# Side-chain substitutions in a minibinder against a SAM-dependent methyltransferase

The target was a class I SAM-dependent methyltransferase from an Actinomycetes bacterium: MDYSARWRQTFGEVDPARTARELAFLTRVLPLPEFGCVLDVPCGNGRHMHGMAAAGYRVRGVDLDARSVAQAGPGAETGDMRSLDGLAGTFDALINMWASFGFFDASTNRRVLEQFARRLRTRGRLVLDVYDPAFFESRQGTRENRGVRDTKIVRESRLHTVLDYGDGDHDLLEWQLYTPEELIAESAACGLRSLLECAAFDEAIPPRGEHPRMQLVLERADEADSRSSYSDATAETRSRRSGS

The starting design was a minibinder of 94 residues: MIVYAFHKDADGNVYAAREEDGDFYFELIPGQDYDDLVEAQLDSDDENSTNYWVDTDDFEIVIHIDGEDLSVEEIVSIIRKARDGAKEAVEELR

Predicted structure:
């Protein structure tokens, strides 16, 4: 699923103070020099890419929208988070910001996490900024924002969003919602161990439904750690004997 | 399917919904406290119902829908009709 041109026109500009708070968090959980090479997926118009580059990171970006890629500038390229095999090399970190994860069905979302894991070096980090289901489960209905009626319905662990722009134009958007525990389990199935679950871009605030988004910081495990965290003992024994 | 809604305008007036032919009409309830009314409804809810909220600058609605078999599209339509009915009620008091 891709955002409409109308959506980008309406919501695509983000308050600089919000971006600054997000960048401060990213620099704390991705300390230099260990996490200097970063992939931003999807990068949008490059707001995180530009801020992290100014802080000394080497940042590349991927986005489906060619217009956003042009705005992001050098280091950004058109691509799809469902298929990142065309990118050369691995990264110290990957960031997936502004509720960009969960757009697909459950099996496709799992493949996206696998793509993210494959782009990370051993002990590389993934930062996810996703919707917190507890926030939306208690706050279903309509809010009017920027002249847009934004209706959110939670059904069968999916967030349904109907955006009515007031002139007959509308958007229908849908996300799979994951509790922190569910997202930790899905990530572990892809070899990603959770280091931190928080809200409000603040390591001290747990994700308890008081904020619409939560953040997970995950680490690509070493091969031995990955087997220990998510394979059975029989699979571990077989791998050791093969000597790969 | 059981649908009802309450409405509180910016002046603190409280309304109850009356449904007629699929449309909502809001009737003033003199002397009623909105939070007390909503709390009483929430205390009587069964496990098969969900509350939906409409927040605008001019009014707030809570809509109680007892209908797990409704589609998302049907729920959105109910919310839209209730919102439109509440807006009309507020404008008529002007």
């Amino acid at each position: 699923m891709d955002y409409s041109a109308r959506w980008r026109q309406t919501f695509g500009e983000v308050d600089p103070a919000r971006t600054a708070r997000e960048l401060a968090f990213l620099t704390r959980v991705l300390p230099l020099p260990e996490f200097g090479c970063v992939l931003d997926v999807p990068c949008g118009n490059g707001r995180h890419m530009h801020g992290m580059a100014a802080a000394g990171y080497r940042v590349r970006g991927v986005d489906l929208d060619a217009r956003s890629v042009a705005q992001a500038g050098p280091g950004a390229e058109t691509g799809d988070m469902r298929s990142l095999d065309g990118l050369a090399g691995t990264f110290d970190a990957l960031i997936n910001m502004w509720a960009s994860f969960g757009f697909f069905d459950a099996s496709t979302n799992r493949r996206v996490l696998e793509q993210f894991a494959r782009r990370l070096r051993t002990r590389g980090r993934l930062v996810l900024d996703v919707y917190d289901p507890a926030f939306f489960e208690s706050r279903q209905g309509t809010r009017e924002n920027r002249g847009v009626r934004d209706t959110k319905i939670v059904r069968e662990s999916r967030l349904h969003t109907v955006l009515d722009y007031g002139d007959g134009d509308h958007d229908l958007l849908e996300w799979q919602l994951y509790t922190p525990e569910e997202l930790i389990a899905e990530s572990a199935a892809c070899g990603l161990r959770s280091l931190l679950e928080c809200a409000a871009f603040d390591e001290a605030i747990p994700p308890r439904g008081e904020h619409p988004r939560m953040q997970l910081v995950l680490e690509r495990a070493d091969e031995a750690d990955s087997r220990s965290s998510y394979s059975d003992a029989t699979a571990e024994t077989r791998s050791r004997r093969s000597g790969s | 399917m059981i649908v009802y809604a309450f409405h509180k305008d910016a002046d603190g007036n409280v309304y109850a919904a009356r449904e007629e032919d699929g449309d909502f009409y809001f009737e003033l309830i003199p002397g009623q406290d909105y939070d007390d009314l909503v709390e009483a409804q929430l205390d009587s809810d069964d496990e098969n119902s969900t509350n939906y909220w409409v927040d605008t600058d001019d009014f707030e609605i809570v809509i109680h829908i007892d209908g797990e078999d409704l589609s998302v599209e049907e729920i959105v339509s109910i919310i839209r009709k209730a919102r439109d009915g509440a807006k009309e009620a507020v404008e008529e008091l002007r």

The site lay mostly on target strands, taking in Gly141 to Glu144, Arg149, Thr151, Ile153, Arg155, His160, Val162 and Asp164, along with Gln140 in a loop. Binder strand 3 ran alongside it, with Trp53 and Asp55 making backbone hydrogen bonds to the target. Binder helix 2 rested against Ile153, His160 and Arg149. Throughout, any residue numbered above 100 belongs to the target.

Every structure and binding effect described here was computed rather than measured. Each mutant was made from the current lead, the best design up to that point, and compared with it.

## L70V

Leu70, in a binder loop, hydrogen-bonded to the target's Arg155 through its backbone. Shortening it to valine left predicted binding about the same, and the substitution was not kept.

Val70 only grazed Arg155. Since the original contact came from the main chain, the leucine side chain may have contributed little.

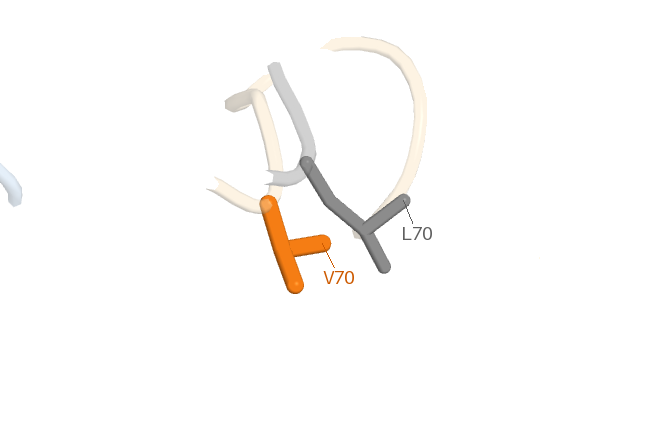
The L70V site, with the old side chain in gray and the new one in orange; target residues, blue in these close-ups, are too distant to appear here. Throughout, dashed lines are the polar contacts of just the one model drawn; the text follows the consensus of the predictions, so the two can differ.

## D55R

Asp55, on binder strand 3, shared a backbone hydrogen bond with Thr142. Reversing its charge with arginine was predicted to be harmless but no improvement, so the starting design remained the current lead.

Arg55 paired its backbone with both Thr142 and Glu144, while bringing a positive charge close to the target's Arg143. A gain and a penalty may have cancelled. Strand pairing uses main-chain atoms, which probably explains why it survived such a different side chain.

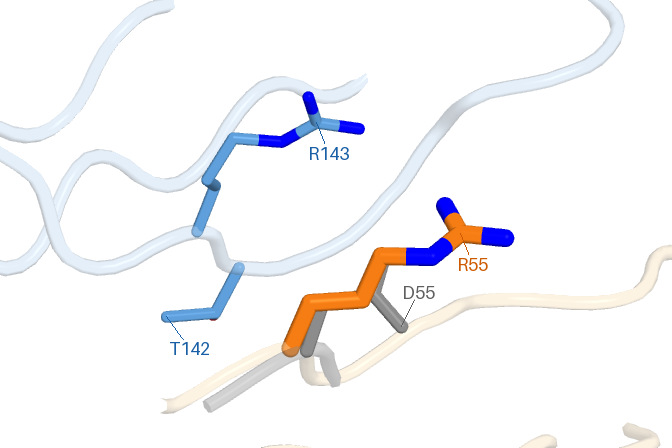
D55R beside the target's Thr142 and Arg143.

## T56R

In the loop just after strand 3, the binder's Thr56 packed against Glu144. The arginine mutant was a far poorer predicted binder and was dropped.

Its position on the target could not be modelled with confidence, so its contacts are unknown. Arginine near a glutamate looks attractive on paper, but a long, charged side chain may not have fitted where the compact threonine sat.

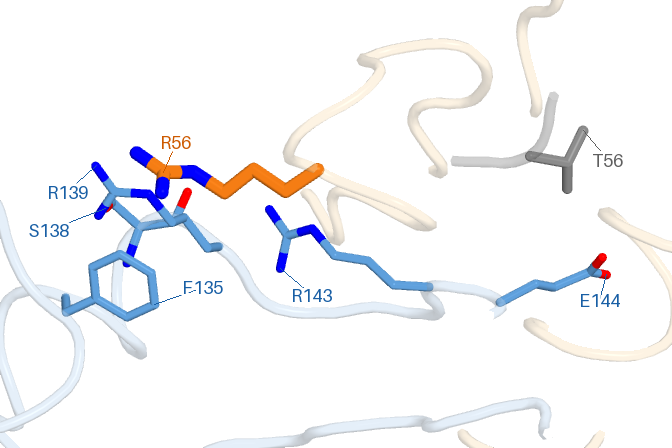
T56R overlaid on the earlier design's pose, with the target's Phe135, Ser138, Arg139, Arg143 and Glu144.

## Y52L

Tyr52, on binder strand 3, lay against Gln140 and Ile153. With leucine in its place, predicted binding was essentially unchanged, and tyrosine stayed.

Leu52 made only faint contact with Gln140. Elsewhere, the binder lost Val54's packing on Thr142 and Arg83's salt bridge to Glu144, while Arg80 no longer sat close to the like charge of Arg149. That relief may have offset the losses, though the contacts do not settle it.

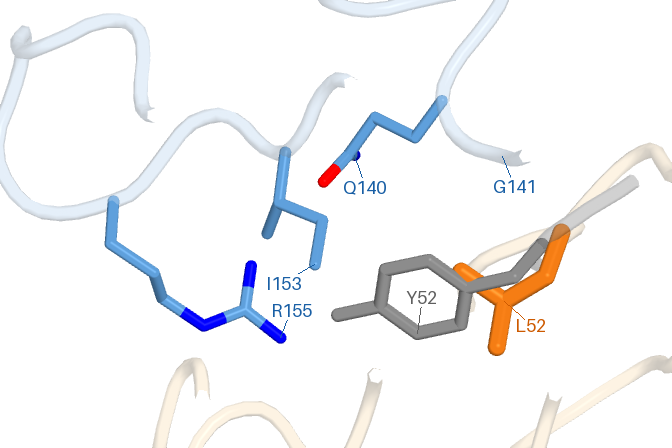
Y52L with the target's Gln140, Gly141, Ile153 and Arg155.

## V76K

Val76, on binder helix 2, lightly touched Thr151, Ile153 and Val162. Lysine here was expected to reduce affinity and was not carried forward.

The longer side chain did pack on Ile153 and Val162, but Tyr52 lost contact with Ile153, and Val54 with Thr142. Lysine probably disturbed its neighbours while placing a charge on a largely nonpolar patch.

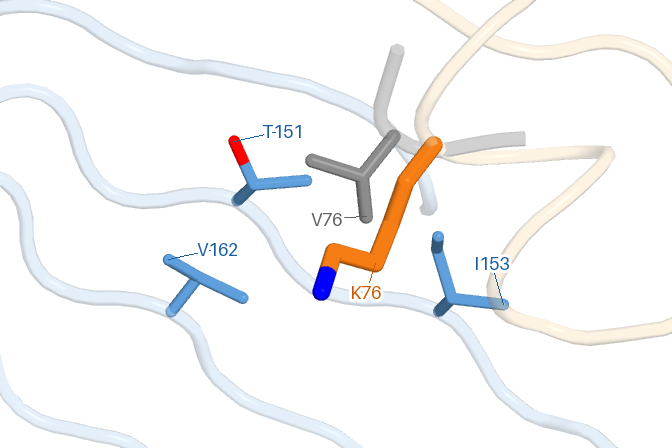
V76K facing the target's Thr151, Ile153 and Val162.

## V54Q

The binder's Val54 packed on Thr142 from between the backbone-bonded Trp53 and Asp55. Predicted binding was much weaker with glutamine, and the current lead stood.

No reliable binding pose emerged for this mutant. Valine's branched side chain favors strand geometry and makes compact nonpolar contacts, and the longer, polar glutamine may have given up both advantages.

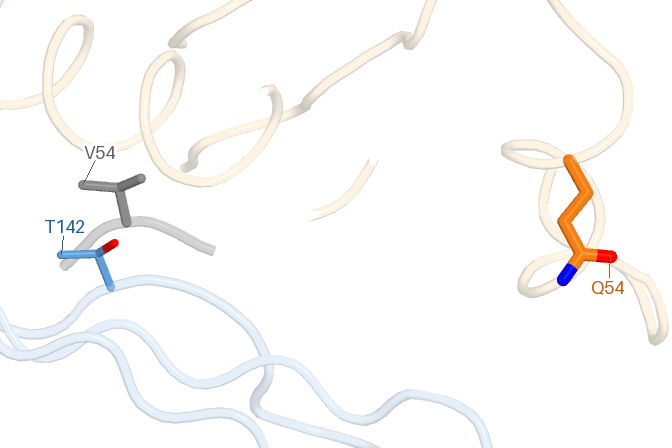
V54Q superimposed on the earlier design's pose, next to the target's Thr142.

## R80Y

Arg80, on binder helix 2, held its positive charge near the target's Arg149. The tyrosine mutant was a better predicted binder and became the current lead.

Tyr80 packed against Arg149. The likely benefit was twofold: the substitution removed a repulsion, and it supplied an aromatic ring, a good partner for arginine's flat, charged end.

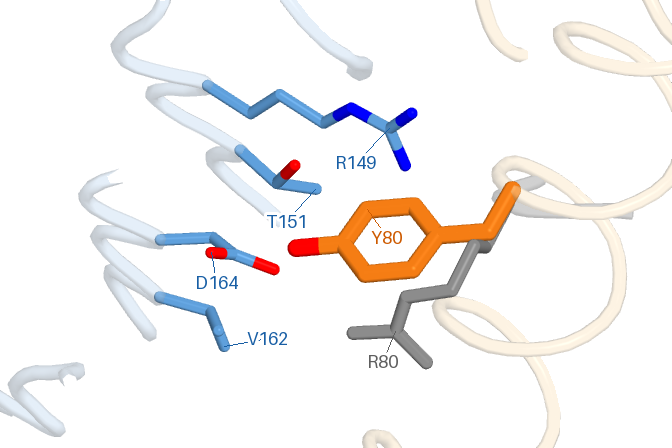
R80Y among the target's Arg149, Thr151, Val162 and Asp164.

## Y52D

Tyr52, which packed on Gln140 and Ile153, was next changed to aspartate. For predicted binding this mutant scored far below the current lead, and it was discarded.

The modelled complex was too uncertain to read contacts from. Leucine had been tolerated here, so losing the ring alone seems an insufficient explanation. More plausibly, a short, charged side chain was badly suited to the nonpolar Ile153.

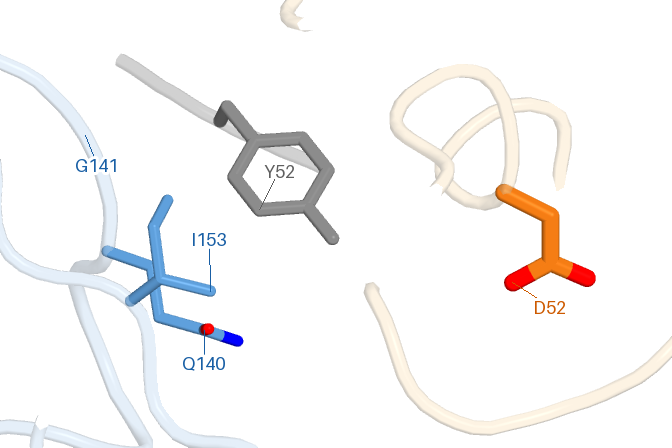
Y52D laid onto the earlier design's pose, with the target's Gln140, Gly141 and Ile153.

## R83L

Arg83, on binder helix 2, formed a salt bridge with Glu144 and packed against Arg149, whose positive charge it shared. Leucine was expected to enhance affinity, and it joined R80Y in the current lead.

Leu83 preserved the packing on Arg149 without the charge. Meanwhile the binder's Lys87, a helical turn away, took over the salt bridge to Glu144, although it too came near Arg149. The gain probably came from having a neutral residue against the arginine while still giving the glutamate a partner.

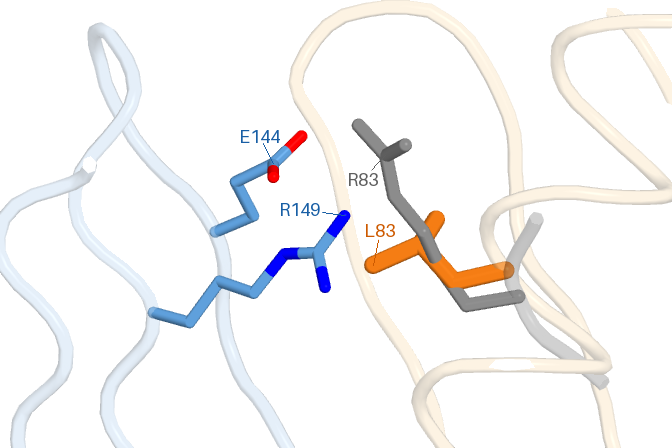
R83L with the target's Glu144 and Arg149.

## D57H

Asp57, in the binder loop after strand 3, just brushed Glu144 and Asn145. Predicted binding was stronger with histidine, so the current lead now carried D57H+R80Y+R83L.

His57 had only a glancing contact with Glu144, so direct contacts do not explain the improvement. Removing a negative charge near that glutamate is one possible reason.

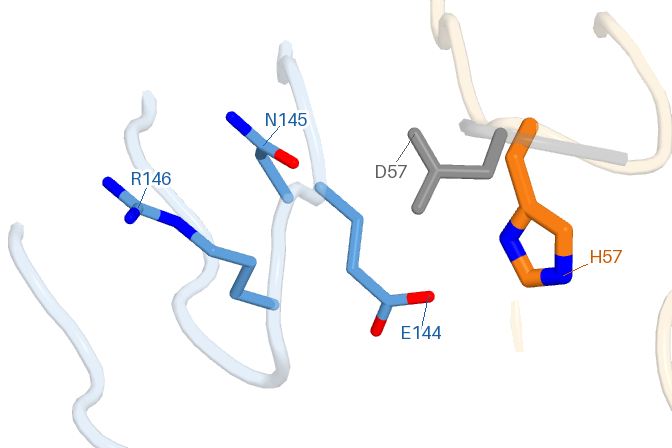
D57H near the target's Glu144, Asn145 and Arg146.

## S71Q

Ser71, in the binder loop leading into helix 2, had a marginal contact with Arg155. Glutamine was predicted to be very harmful and was rejected.

Gln71 found no consistent partner on the target, but losing so light a contact hardly accounts for the effect. Serine often caps the start of a helix, so the cost may have arisen within the binder itself.

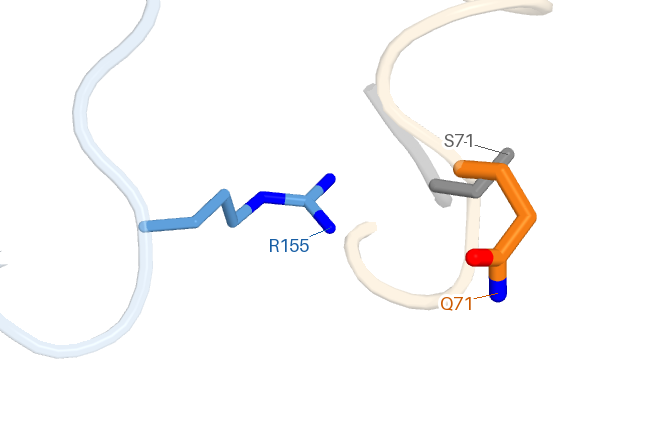
S71Q and the target's Arg155.

## I79Q

From binder helix 2, Ile79 made light contact with Gly141, Thr142, Thr151 and Ile153. Changing it to glutamine gave a much poorer predicted binder, and isoleucine was retained.

Gln79 packed on Gly141 and hydrogen-bonded to Thr142, including its backbone. Those bonds may not have repaid the cost of taking a polar amide out of water and putting it in a nonpolar side chain's place. More contacts did not mean stronger predicted binding.

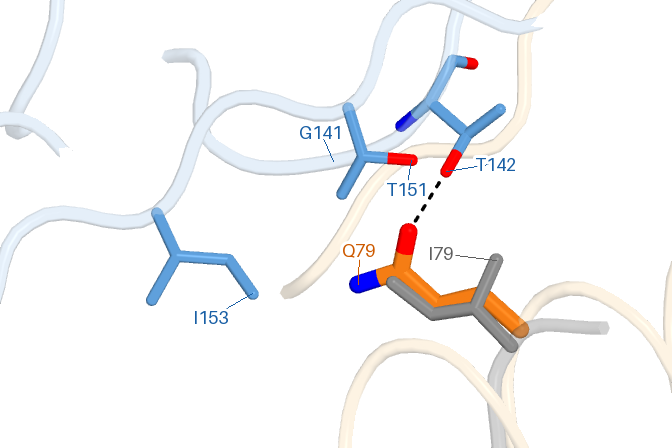
I79Q with the target's Gly141, Thr142, Thr151 and Ile153.

## L83D

Leu83, the binder residue introduced earlier, packed against Arg149. Aspartate at this position was expected to reduce affinity sharply, so leucine stayed.

Asp83 did form a salt bridge with Arg149. However, Lys87 lost its bridge to Glu144, and Tyr80 lost a contact it had by then made with Asp164. Since leucine outperformed both arginine and aspartate, this position appeared to need uncharged packing more than an ion pair.

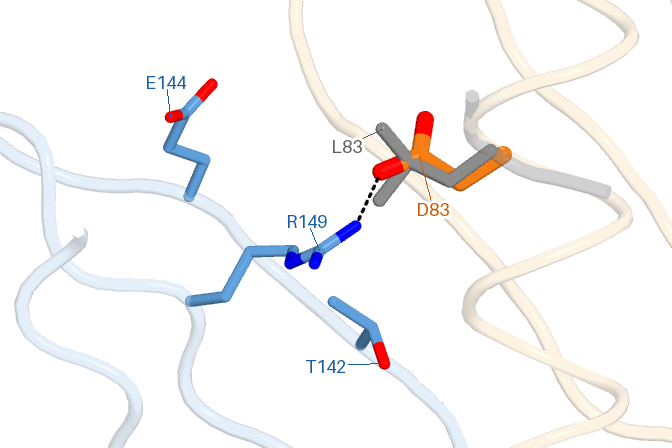
L83D beside the target's Thr142, Glu144 and Arg149.

## K87Q

Lys87, on binder helix 2, formed a salt bridge with Glu144 while lying near the like charge of Arg149. Predicted binding fell steeply with neutral glutamine, and the current lead was unchanged.

Gln87 made no lasting contact with the target. The binder's Asp84 also lost its salt bridge to Arg149, and Tyr80 its packing on Asp164. Lysine's link to Glu144 seemed to hold this part of the helix in place, outweighing any repulsion from Arg149.

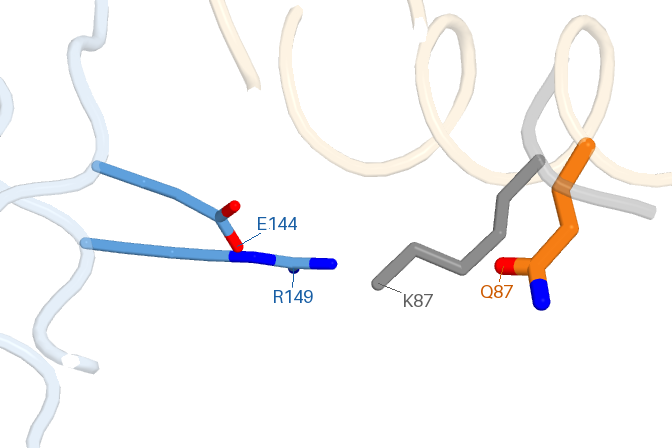
K87Q with the target's Glu144 and Arg149.

## Y52F

Replacing the binder's Tyr52 with phenylalanine removed just the hydroxyl from the ring that rested on Gln140 and Ile153. The mutant was a poorer predicted binder and was set aside.

Phe52 kept that packing and also reached Gly141, so the contacts offer no clear reason. The hydroxyl is not an obvious answer either, because leucine lacks it and was tolerated, albeit in the starting design.

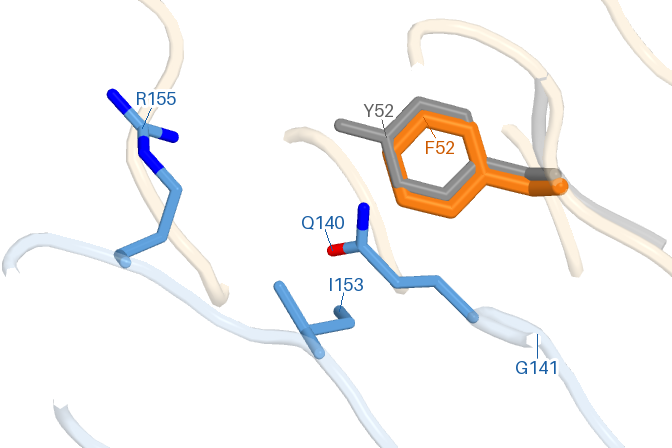
Y52F with the target's Gln140, Gly141, Ile153 and Arg155.

## The best design and what this target wants

The best design carried D57H+R80Y+R83L: MIVYAFHKDADGNVYAAREEDGDFYFELIPGQDYDDLVEAQLDSDDENSTNYWVDTHDFEIVIHIDGEDLSVEEIVSIIYKALDGAKEAVEELR

It was a far better predicted binder than the starting design, and its interface was modelled with confidence.

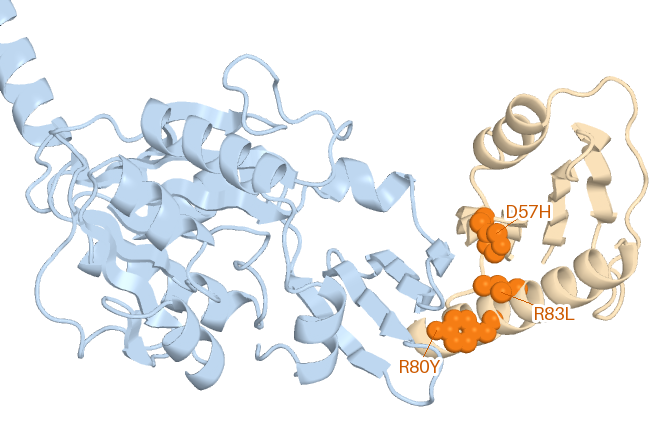
The whole final complex, with the target in pale blue, the binder in pale orange and the side chains that differ from the start as orange spheres.

The predictions favor a binder strand that pairs with the target backbone at Gln140, Thr142 and Glu144, here through Trp53 and Asp55. Around that pairing they favor tyrosine at binder position 52 (leucine was tolerated), compact residues such as Val54 and Thr56, and histidine over aspartate at 57.

On helix 2, they favor nonpolar side chains facing the target's Ile153 and Val162. Val76 and Ile79 both outperformed polar replacements, while Val72 and Ile75 packed on Ile153 but were never varied. In the preceding loop, Asp69 and the Leu70 backbone engaged Arg155, and serine was preferred to glutamine at 71.

Against the target's Arg149, the predictions favor neutral packing from an aromatic residue at binder position 80 and an aliphatic one at 83. The salt bridges are best left to Asp84 with Arg149 and Lys87 with Glu144. They argue against arginine at 56 or 80, aspartate or phenylalanine at 52, either charge at 83, neutralizing Lys87, and long polar side chains at 54, 76 or 79, even when these make new contacts.